The site on this citrate-binding protein-like target from Prunus posed a mixed chemical problem. Its strands presented aromatic, aliphatic and charged side chains close together, while its loops exposed polar groups and backbone. A binder had to cover the greasy patches without burying polar atoms that lacked a partner.

Target sequence: MINGPDSQIINSSYLLQGYNYSSGVWEFEAYGYVPYGTSSVCIMQVFGASAPHATTLMLRVYNGSLMYYTGPVLVPNIYDKWFKLNVIHDVDAAKLKVFIDGSLKLEADGRGGTSHAFKCGVYAQHNDSFYMESRWKHIQVLRK

Starting binder, a nanobody (VHH): EVQLVESGGGLVQAGGSLRLSCVASGIIIKNEELAWYRQPPGNERDWVATIYVEVLLYADSVKGRFTVSRDNAKNTLYLQMNSLEPEDTATYYCWDDLFRIWGQGTLVTVSS

Computed backbone of the complex, before any changes:
């Protein structure tokens, strides 16, 4: 659990202990921050899926754009500002919704699976990333 | 630029073995969801195996015969194929799910 106004997570996976889920409707809510210079990284994911996939959702940052995997772009420039992120995963309906600052930015199909976890942090996705950081606060996982 | 390059394909007799390689550039494979697919002649691409962090997944048709692995220092994905059957004849592709890119493919022909 990350407490207080700021936290830095660099080159690490953050697993919310005790929050693996297999059914129902679940929501990840947090404030995120990506400083300028952080690129080619995944900052948040929904782990777990049915074969052939290992993940159900990835939110990535490339040159300031927040993306669903490599597209579509959800927010063209998220650098240097706090944003509120809400990710709702309806496991049984196989649906996900992503909200940024209260606005719906993505509706995506789930990818099945019998165990899921929400994760946030930074995972380097490209060798030329010079600087990697994300900050997270007020992280909550809610069953709806 | 992200690129995936497959190699190691060839002609092999049924019951034989081959090891395929996929060299990645522009990505760090230990953090990527990577997969092998194959396309039999005249057919669609079929999923073979996926590796992501510690998760290994296999299609039912290859379980126990094929092993996916990676060498993080060489940024290379492998597919070890044992007990090959003529039905395994296909062009084999590596796939990066996170960047949604394919390699150029390597042909495996299994003769009876």
């Amino acid at each position: 659990m990350i407490n207080g106004p700021d936290s830095q997570i660099i080159n690490s996976s953050y697993l919310l202990q005790g929050y693996n889920y297999s059914s129902g409707v679940w929501e990840f809510e947090a404030y995120g921050y990506v400083p300028y210079g952080t690129s080619s990284v995944c900052i948040m994911q929904v782990f777990g899926a049915s074969a052939p996939h290992a993940t159900t959702l990835m939110l990535r940052v490339y040159n300031g754009s927040l993306m669903y995997y490599t597209g579509p772009v959800l927010v063209p420039n998220i650098y240097d500002k706090w944003f509120k992120l809400n990710v709702i995963h309806d496991v049984d309906a196989a649906k996900l919704k992503v909200f940024i600052d209260g606005s719906l930015k993505l509706e995506a199909d789930g990818r099945g699976g019998t165990s899921h976890a929400f994760k946030c942090g930074v995972y380097a996705q490209h060798n030329d990333s010079f600087y990697m950081e994300s900050r997270w606060k007020h992280i909550q996982v809610l069953r709806k | 630029e992200v690129q995936l390059v497959e190699s190691g394909g060839g002609l092999v007799q049924a019951g034989g073995s081959l090891r395929l390689s996929c060299v990645a550039s522009g990505i760090i494979i230990k953090n990527e969801e990577l997969a092998w697919y194959r396309q039999p002649p005249g057919n669609e691409r079929d999923w073979v195996a996926t590796i992501y962090v510690e998760v290994l997944l296999y299609a039912d048709s290859v379980k126990g015969r094929f092993t996916v692995s990676r060498d993080n220092a060489k940024n290379t994905l492998y597919l070890q194929m044992n007990s090959l059957e003529p039905e395994d004849t296909a062009t084999y592709y590596c796939w990066d799910d996170l960047f949604r890119i394919w390699g150029q493919g390597t042909l495996v022909t299994v003769s009876s």

Numbering runs sequentially along each chain rather than by an antibody scheme. All structures and binding outcomes here were computed, not measured.

At the start, the binder's CDR1 reached the target loops around Ala54 and Gln125, CDR2 lay over target Phe47 and Pro52, and CDR3 met target Arg60 and Tyr69.

## Round 1: I27N/L98Y

The binder with I27N/L98Y was predicted to fall far short of the starting design. In CDR1, Ile27 had only grazed the target, while Leu98 in CDR3 had packed against target Arg60 and Tyr69. The larger, more polar tyrosine may have fitted poorly, but no reliable pose emerged to show why.

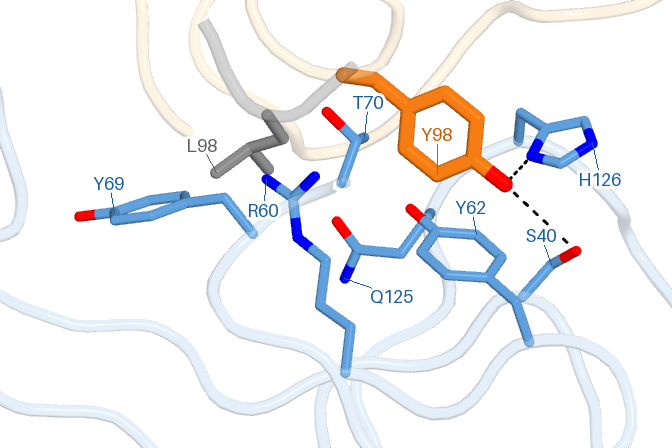
L98Y near target Arg60 and Tyr69, with the old side chain gray, the new one orange and target residues blue. These views use one predicted model apiece and draw its polar contacts as dashes; the text counts only contacts that most of the models share.

## Round 2: N31R/Y52L

N31R/Y52L greatly destabilized the modelled complex. Asn31 in CDR1 had hydrogen-bonded to the backbone of target Ala124. Tyr52 in CDR2 had bonded to target Gln45 and packed against Phe47, Ala54, Thr55 and Met58. Leucine cannot make that bond, and arginine is much longer than asparagine, though the pose was too uncertain to test either explanation.

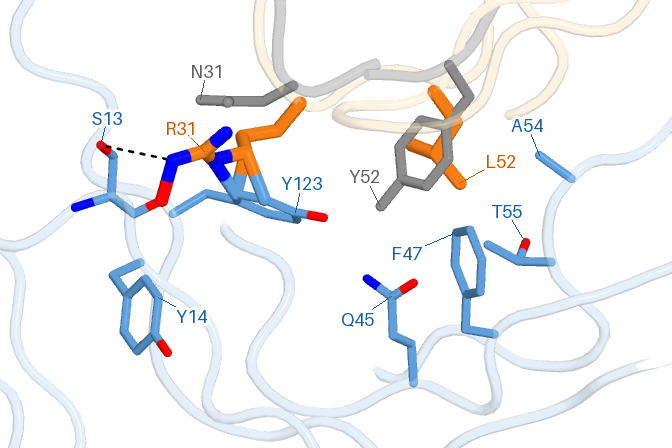
Y52L and N31R with target Gln45, Phe47, Thr55 and Tyr123.

## Round 3: E32H/V53L

The E32H/V53L variant was a far stronger predicted binder and became the best design so far. Glu32 in CDR1 had hardly met target Gln125, whereas histidine packed against it and hydrogen-bonded to its backbone. In CDR2, Val53 had lacked a steady contact, but the longer leucine reached target Phe47, a natural nonpolar partner. Binder Phe99 also picked up target His126. Either substitution, or both, could have produced the gain.

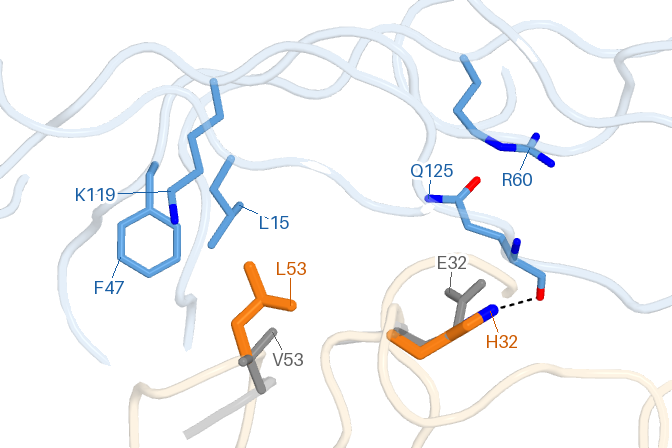
E32H and V53L with target Gln125 and Phe47.

## Round 4: E33D/D97G

The computed verdict on E33D/D97G was strongly detrimental. Glu33 in CDR1 had hydrogen-bonded to target Thr55 and the Ala54 backbone. The shorter aspartate instead formed a salt bridge with target Arg60, which also bonded to the backbone of Gly97 in CDR3. The pose shifted, and binder Ile28 and Asn31 lost backbone bonds to target Gln125 and Ala124. Keeping the negative charge was apparently not enough.

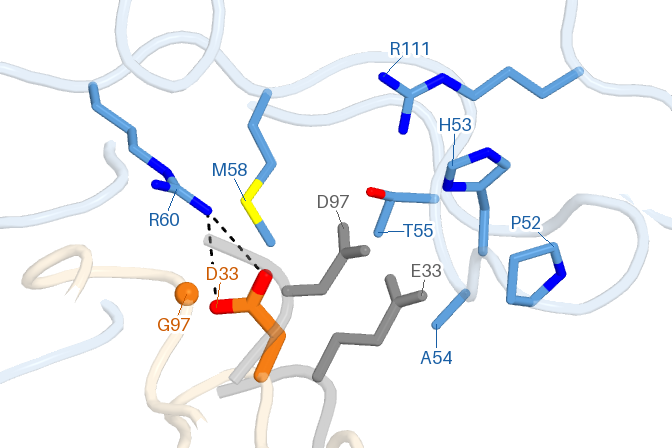
E33D and D97G with target Ala54, Thr55 and Arg60.

## Round 5: I27W/E33G

With I27W/E33G, the binder was expected to underperform the best design so far by a wide margin. Trp27 gained packing on target His126, but Gly33 kept none of the glutamate's contacts, and binder Ile28 and Asn31 slipped off target Ala124. An extra ring at the edge seemingly could not replace a central polar anchor.

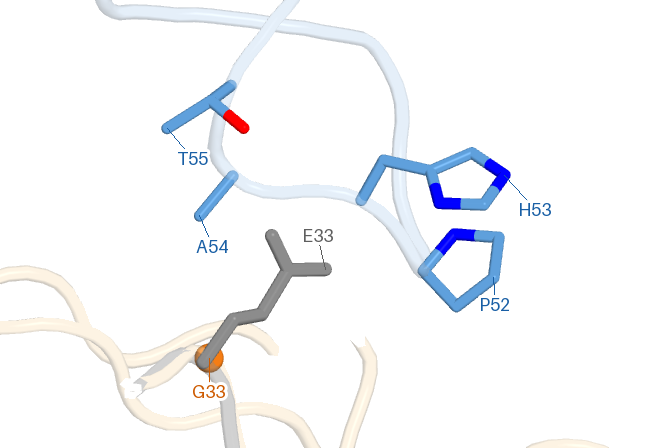
E33G beside target His53, Ala54 and Thr55.

## Round 6: L98A/F99K

L98A/F99K left the predicted complex much less stable. These CDR3 residues had together covered target Arg60, Tyr69, Thr70, Gln125 and His126. Ala98 made only a backbone bond to target Tyr62, and Lys99 scarcely reached the surface. Binder Asp97 gained a salt bridge to target Arg60, but CDR1 lost its hold on target Ala124, suggesting that CDR3 packing helped seat the other loop too.

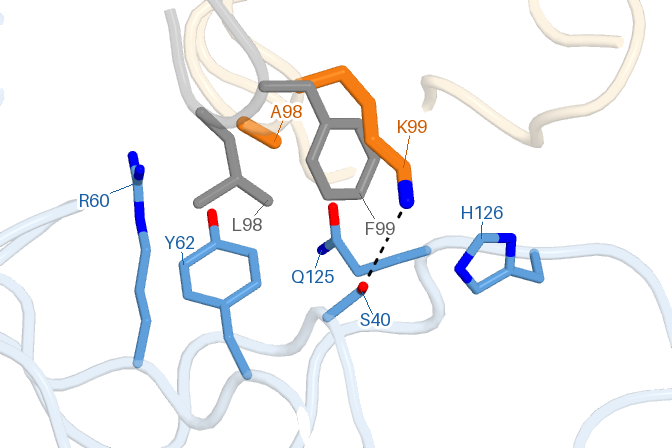
L98A and F99K near target Arg60, Tyr62 and His126, with the old binder laid onto the new pose.

## Round 7: I28L/D97L

The I28L/D97L variant was a stronger binder in the model and, retaining E32H/V53L, became the best design so far. Leu28 kept isoleucine's packing on target Ala124 and His126 and its backbone bond to Gln125, adding Asn127 and Asp128. Leu97 packed against target His53, which aspartate had only brushed. Binder Lys30 also formed a salt bridge with target Asp128. Broader nonpolar contact plausibly helped, although the two contributions could not be separated.

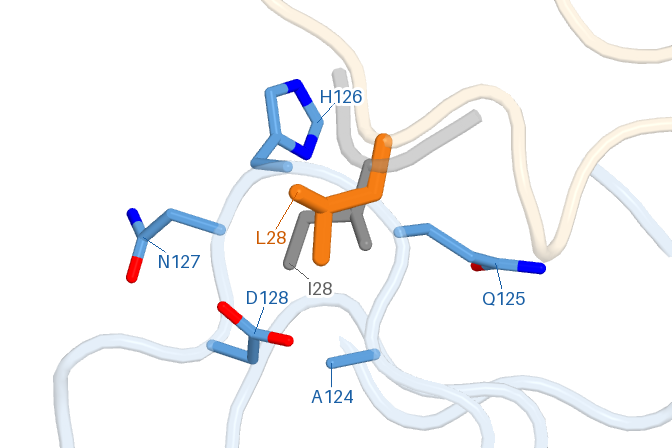
I28L along the target loop from Ala124 to Asp128.

## Round 8: Y52H/F99H

Y52H/F99H was predicted to be highly detrimental. His52 still bonded to target Gln45 and kept most of tyrosine's packing, while His99 gained a bond to target His126 but left Thr70. Binder Glu33 and Thr50 lost some contact with target Thr55 and Pro52. These modest changes did not fully explain the drop, though smaller, more polar rings may have filled the interface less well.

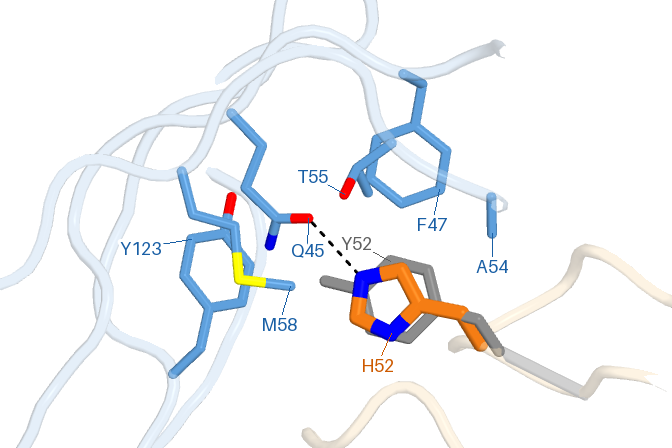
Y52H with target Gln45, Phe47, Ala54 and Thr55.

## Round 9: Y52N/L97F

The binder carrying Y52N/L97F was computed to trail the best design so far badly. Asn52 retained only target Phe47, giving up the Gln45 bond. Phe97 added target Pro52 to His53, yet binder Glu33 again loosened from target Thr55. This suggested that tyrosine's bulk also supported neighboring contacts.

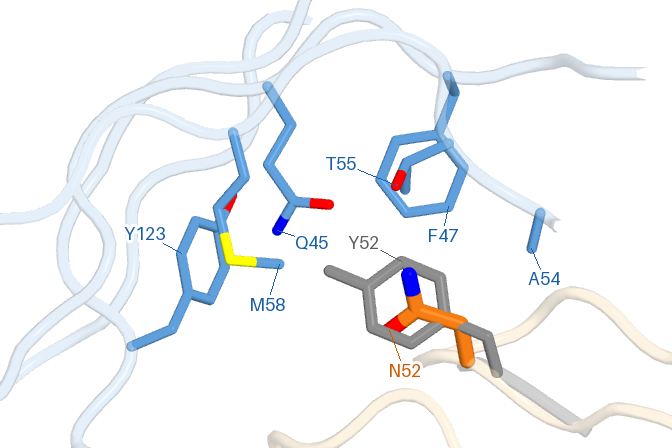
Y52N with target Gln45, Phe47 and Thr55.

## Round 10: E33S/Y52G

E33S/Y52G sharply destabilized the predicted complex, and no dependable pose was found. Both original side chains had rested on target Ala54 and Thr55. Serine is much shorter than glutamate and glycine has no side chain, so the pair probably emptied the middle of the interface.

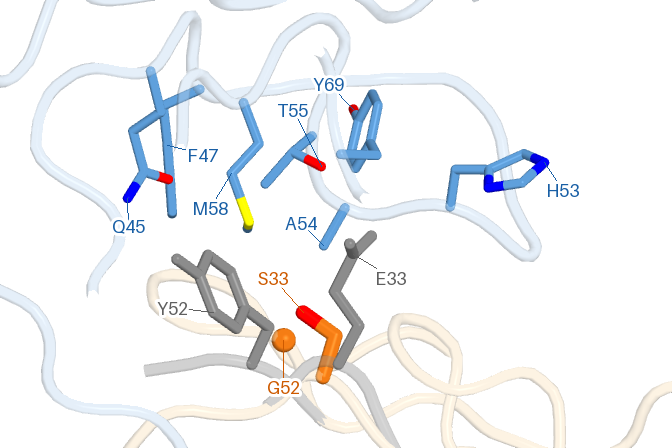
E33S and Y52G near target Gln45, Ala54 and Thr55, with the variant laid onto the earlier design's pose.

## Round 11: L28G/L97R

The L28G/L97R variant was a much weaker predicted binder. Leu28 had lined the target loop from Ala124 to Asp128, and Leu97 had met target His53. Glycine removed packing surface, and arginine brought positive charge toward a region containing target Arg60 and Arg111. Without a credible pose, both explanations remained guesses.

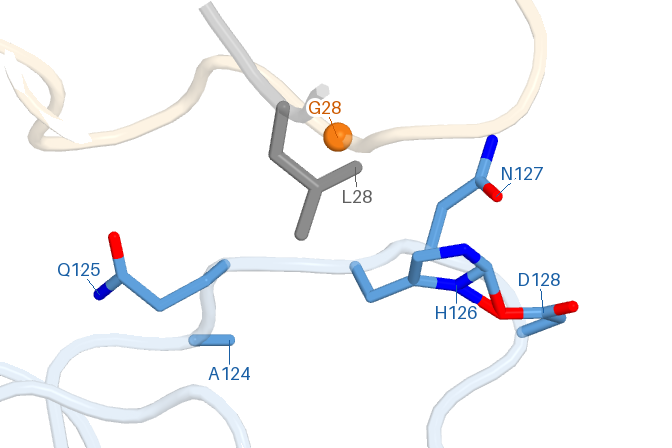
L28G beside target Ala124, His126 and Asp128.

## Round 12: I27Y/L28I

The modelled effect of I27Y/L28I was inconsequential, and the pair was not kept. Tyr27 gained packing on target His126 as binder Phe99 lost it. Ile28 covered the same residues as leucine, with its backbone bond moving from target Gln125 to His126. Either branched side chain seemed workable here.

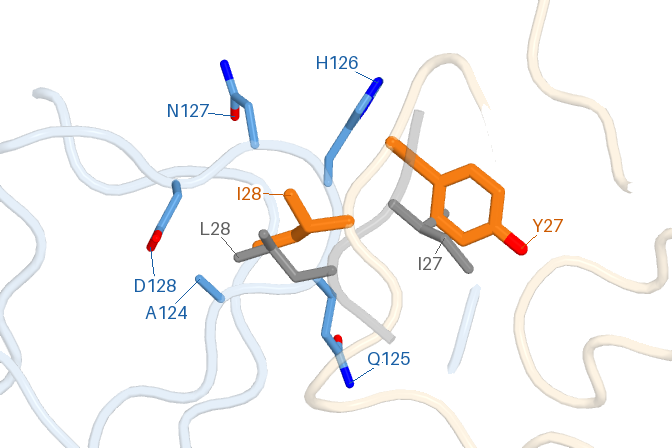
L28I and I27Y with target Gln125, His126 and Asn127.

## Round 13: G26V/T50V

With G26V/T50V, predicted binding fell well below that of the best design so far. Val26 in CDR1 went beyond glycine's glancing contact, packing on target His126 and making a backbone bond to Asn127, but binder Leu28 lost target Asp128. Val50 in CDR2 still packed on target Pro52 but lacked the hydroxyl to bond to its backbone. That lost bond, or strain from replacing glycine, may have been the cost.

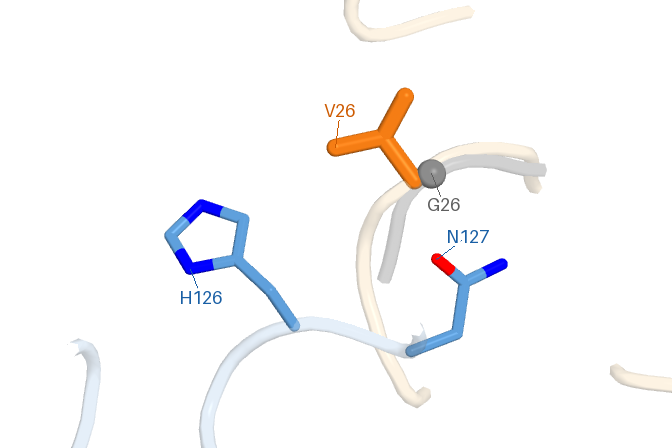
G26V with target His126 and Asn127.

## Round 14: E33I/L57I

E33I/L57I severely destabilized the computed complex and left its pose unresolved. Isoleucine could not reproduce Glu33's hydrogen bonds to target Ala54 and Thr55. That seemed a likelier cause than the conservative change at Leu57 in CDR2, which had touched only target Ala51.

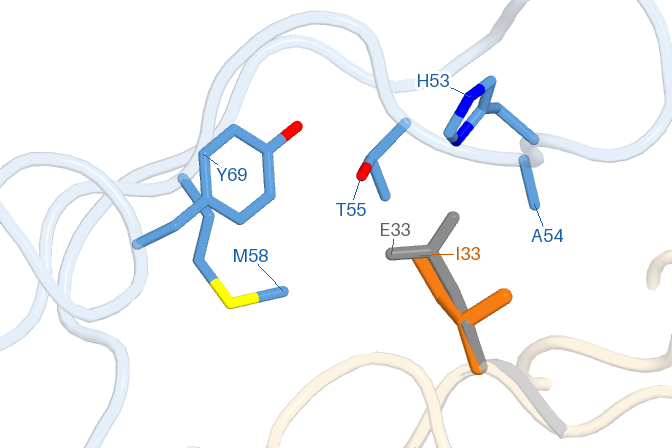
E33I near target Ala54 and Thr55, with the variant laid onto the earlier design's pose.

## Round 15: E33V/V55I

The E33V/V55I variant was expected to bind far more weakly. Binder Val55 in CDR2 had packed on target Phe47, and isoleucine added just one carbon. No trustworthy pose emerged, but valine's inability to bond to the target's Ala54–Thr55 stretch fitted the earlier losses whenever Glu33 was replaced.

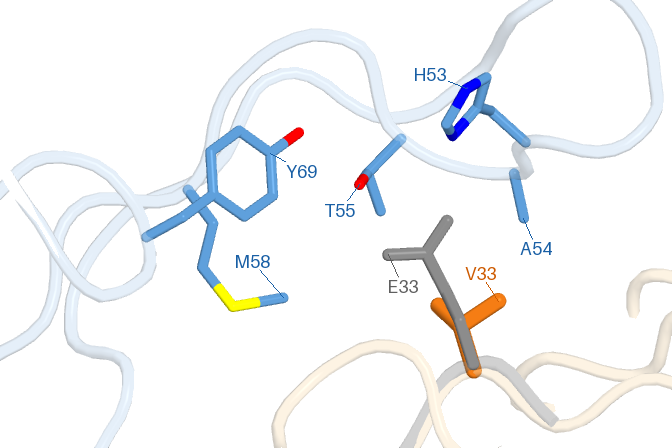
E33V near target Ala54 and Thr55, with the variant laid onto the earlier design's pose.

## Round 16: L97G/L98T

The prediction for L97G/L98T was markedly detrimental. Gly97 lost target His53, and Thr98 merely skimmed target Arg60 and Gln125, where leucine had packed on Arg60, Tyr69 and Thr70. Binder Leu28 also let go of target Ala124, Gln125 and His126. As in round 6, trimming CDR3 appeared to unsettle CDR1.

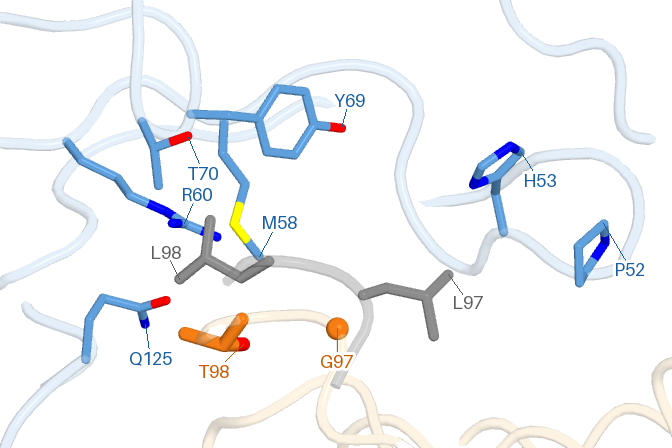
L98T and L97G with target His53, Arg60, Tyr69 and Thr70.

## What the predictions favored

The best design overall came from round 7 and carried I28L/E32H/V53L/D97L. It was predicted to bind far better than the start, with a confidently modelled interface.

Final sequence: EVQLVESGGGLVQAGGSLRLSCVASGILIKNHELAWYRQPPGNERDWVATIYLEVLLYADSVKGRFTVSRDNAKNTLYLQMNSLEPEDTATYYCWDLLFRIWGQGTLVTVSS

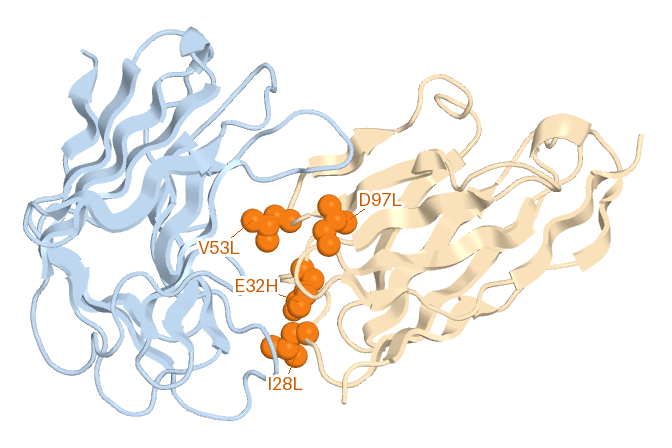
The whole final complex, with the target pale blue, the binder pale orange and side chains that differ from the start as orange spheres.

Because substitutions came in pairs, each preference is an inference. At the center, the predictions favored binder Glu33, with the reach to bond to target Ala54 and Thr55, and Tyr52, combining a large ring with a bond to target Gln45. Every variant replacing either fared far worse. Binder Thr50 added a hydroxyl for the backbone of target Pro52.

Along the target loop from Ala124 to Asp128, the favored binder had leucine or isoleucine at 28, backbone-bonding side chains in Asn31 and His32, and Lys30 opposite the aspartate. Elsewhere, it used nonpolar packing: Leu53 and Val55 on target Phe47, Leu97 on target His53, Leu98 on target Arg60 and Tyr69, and Phe99 on target Thr70 and His126.

The predictions argued against shrinking the central anchors, removing their hydrogen-bonding groups, or making the CDR3 side chains small or more polar. Neither new contacts at binder positions 26 and 27 nor a salt bridge to target Arg60 made up for such losses.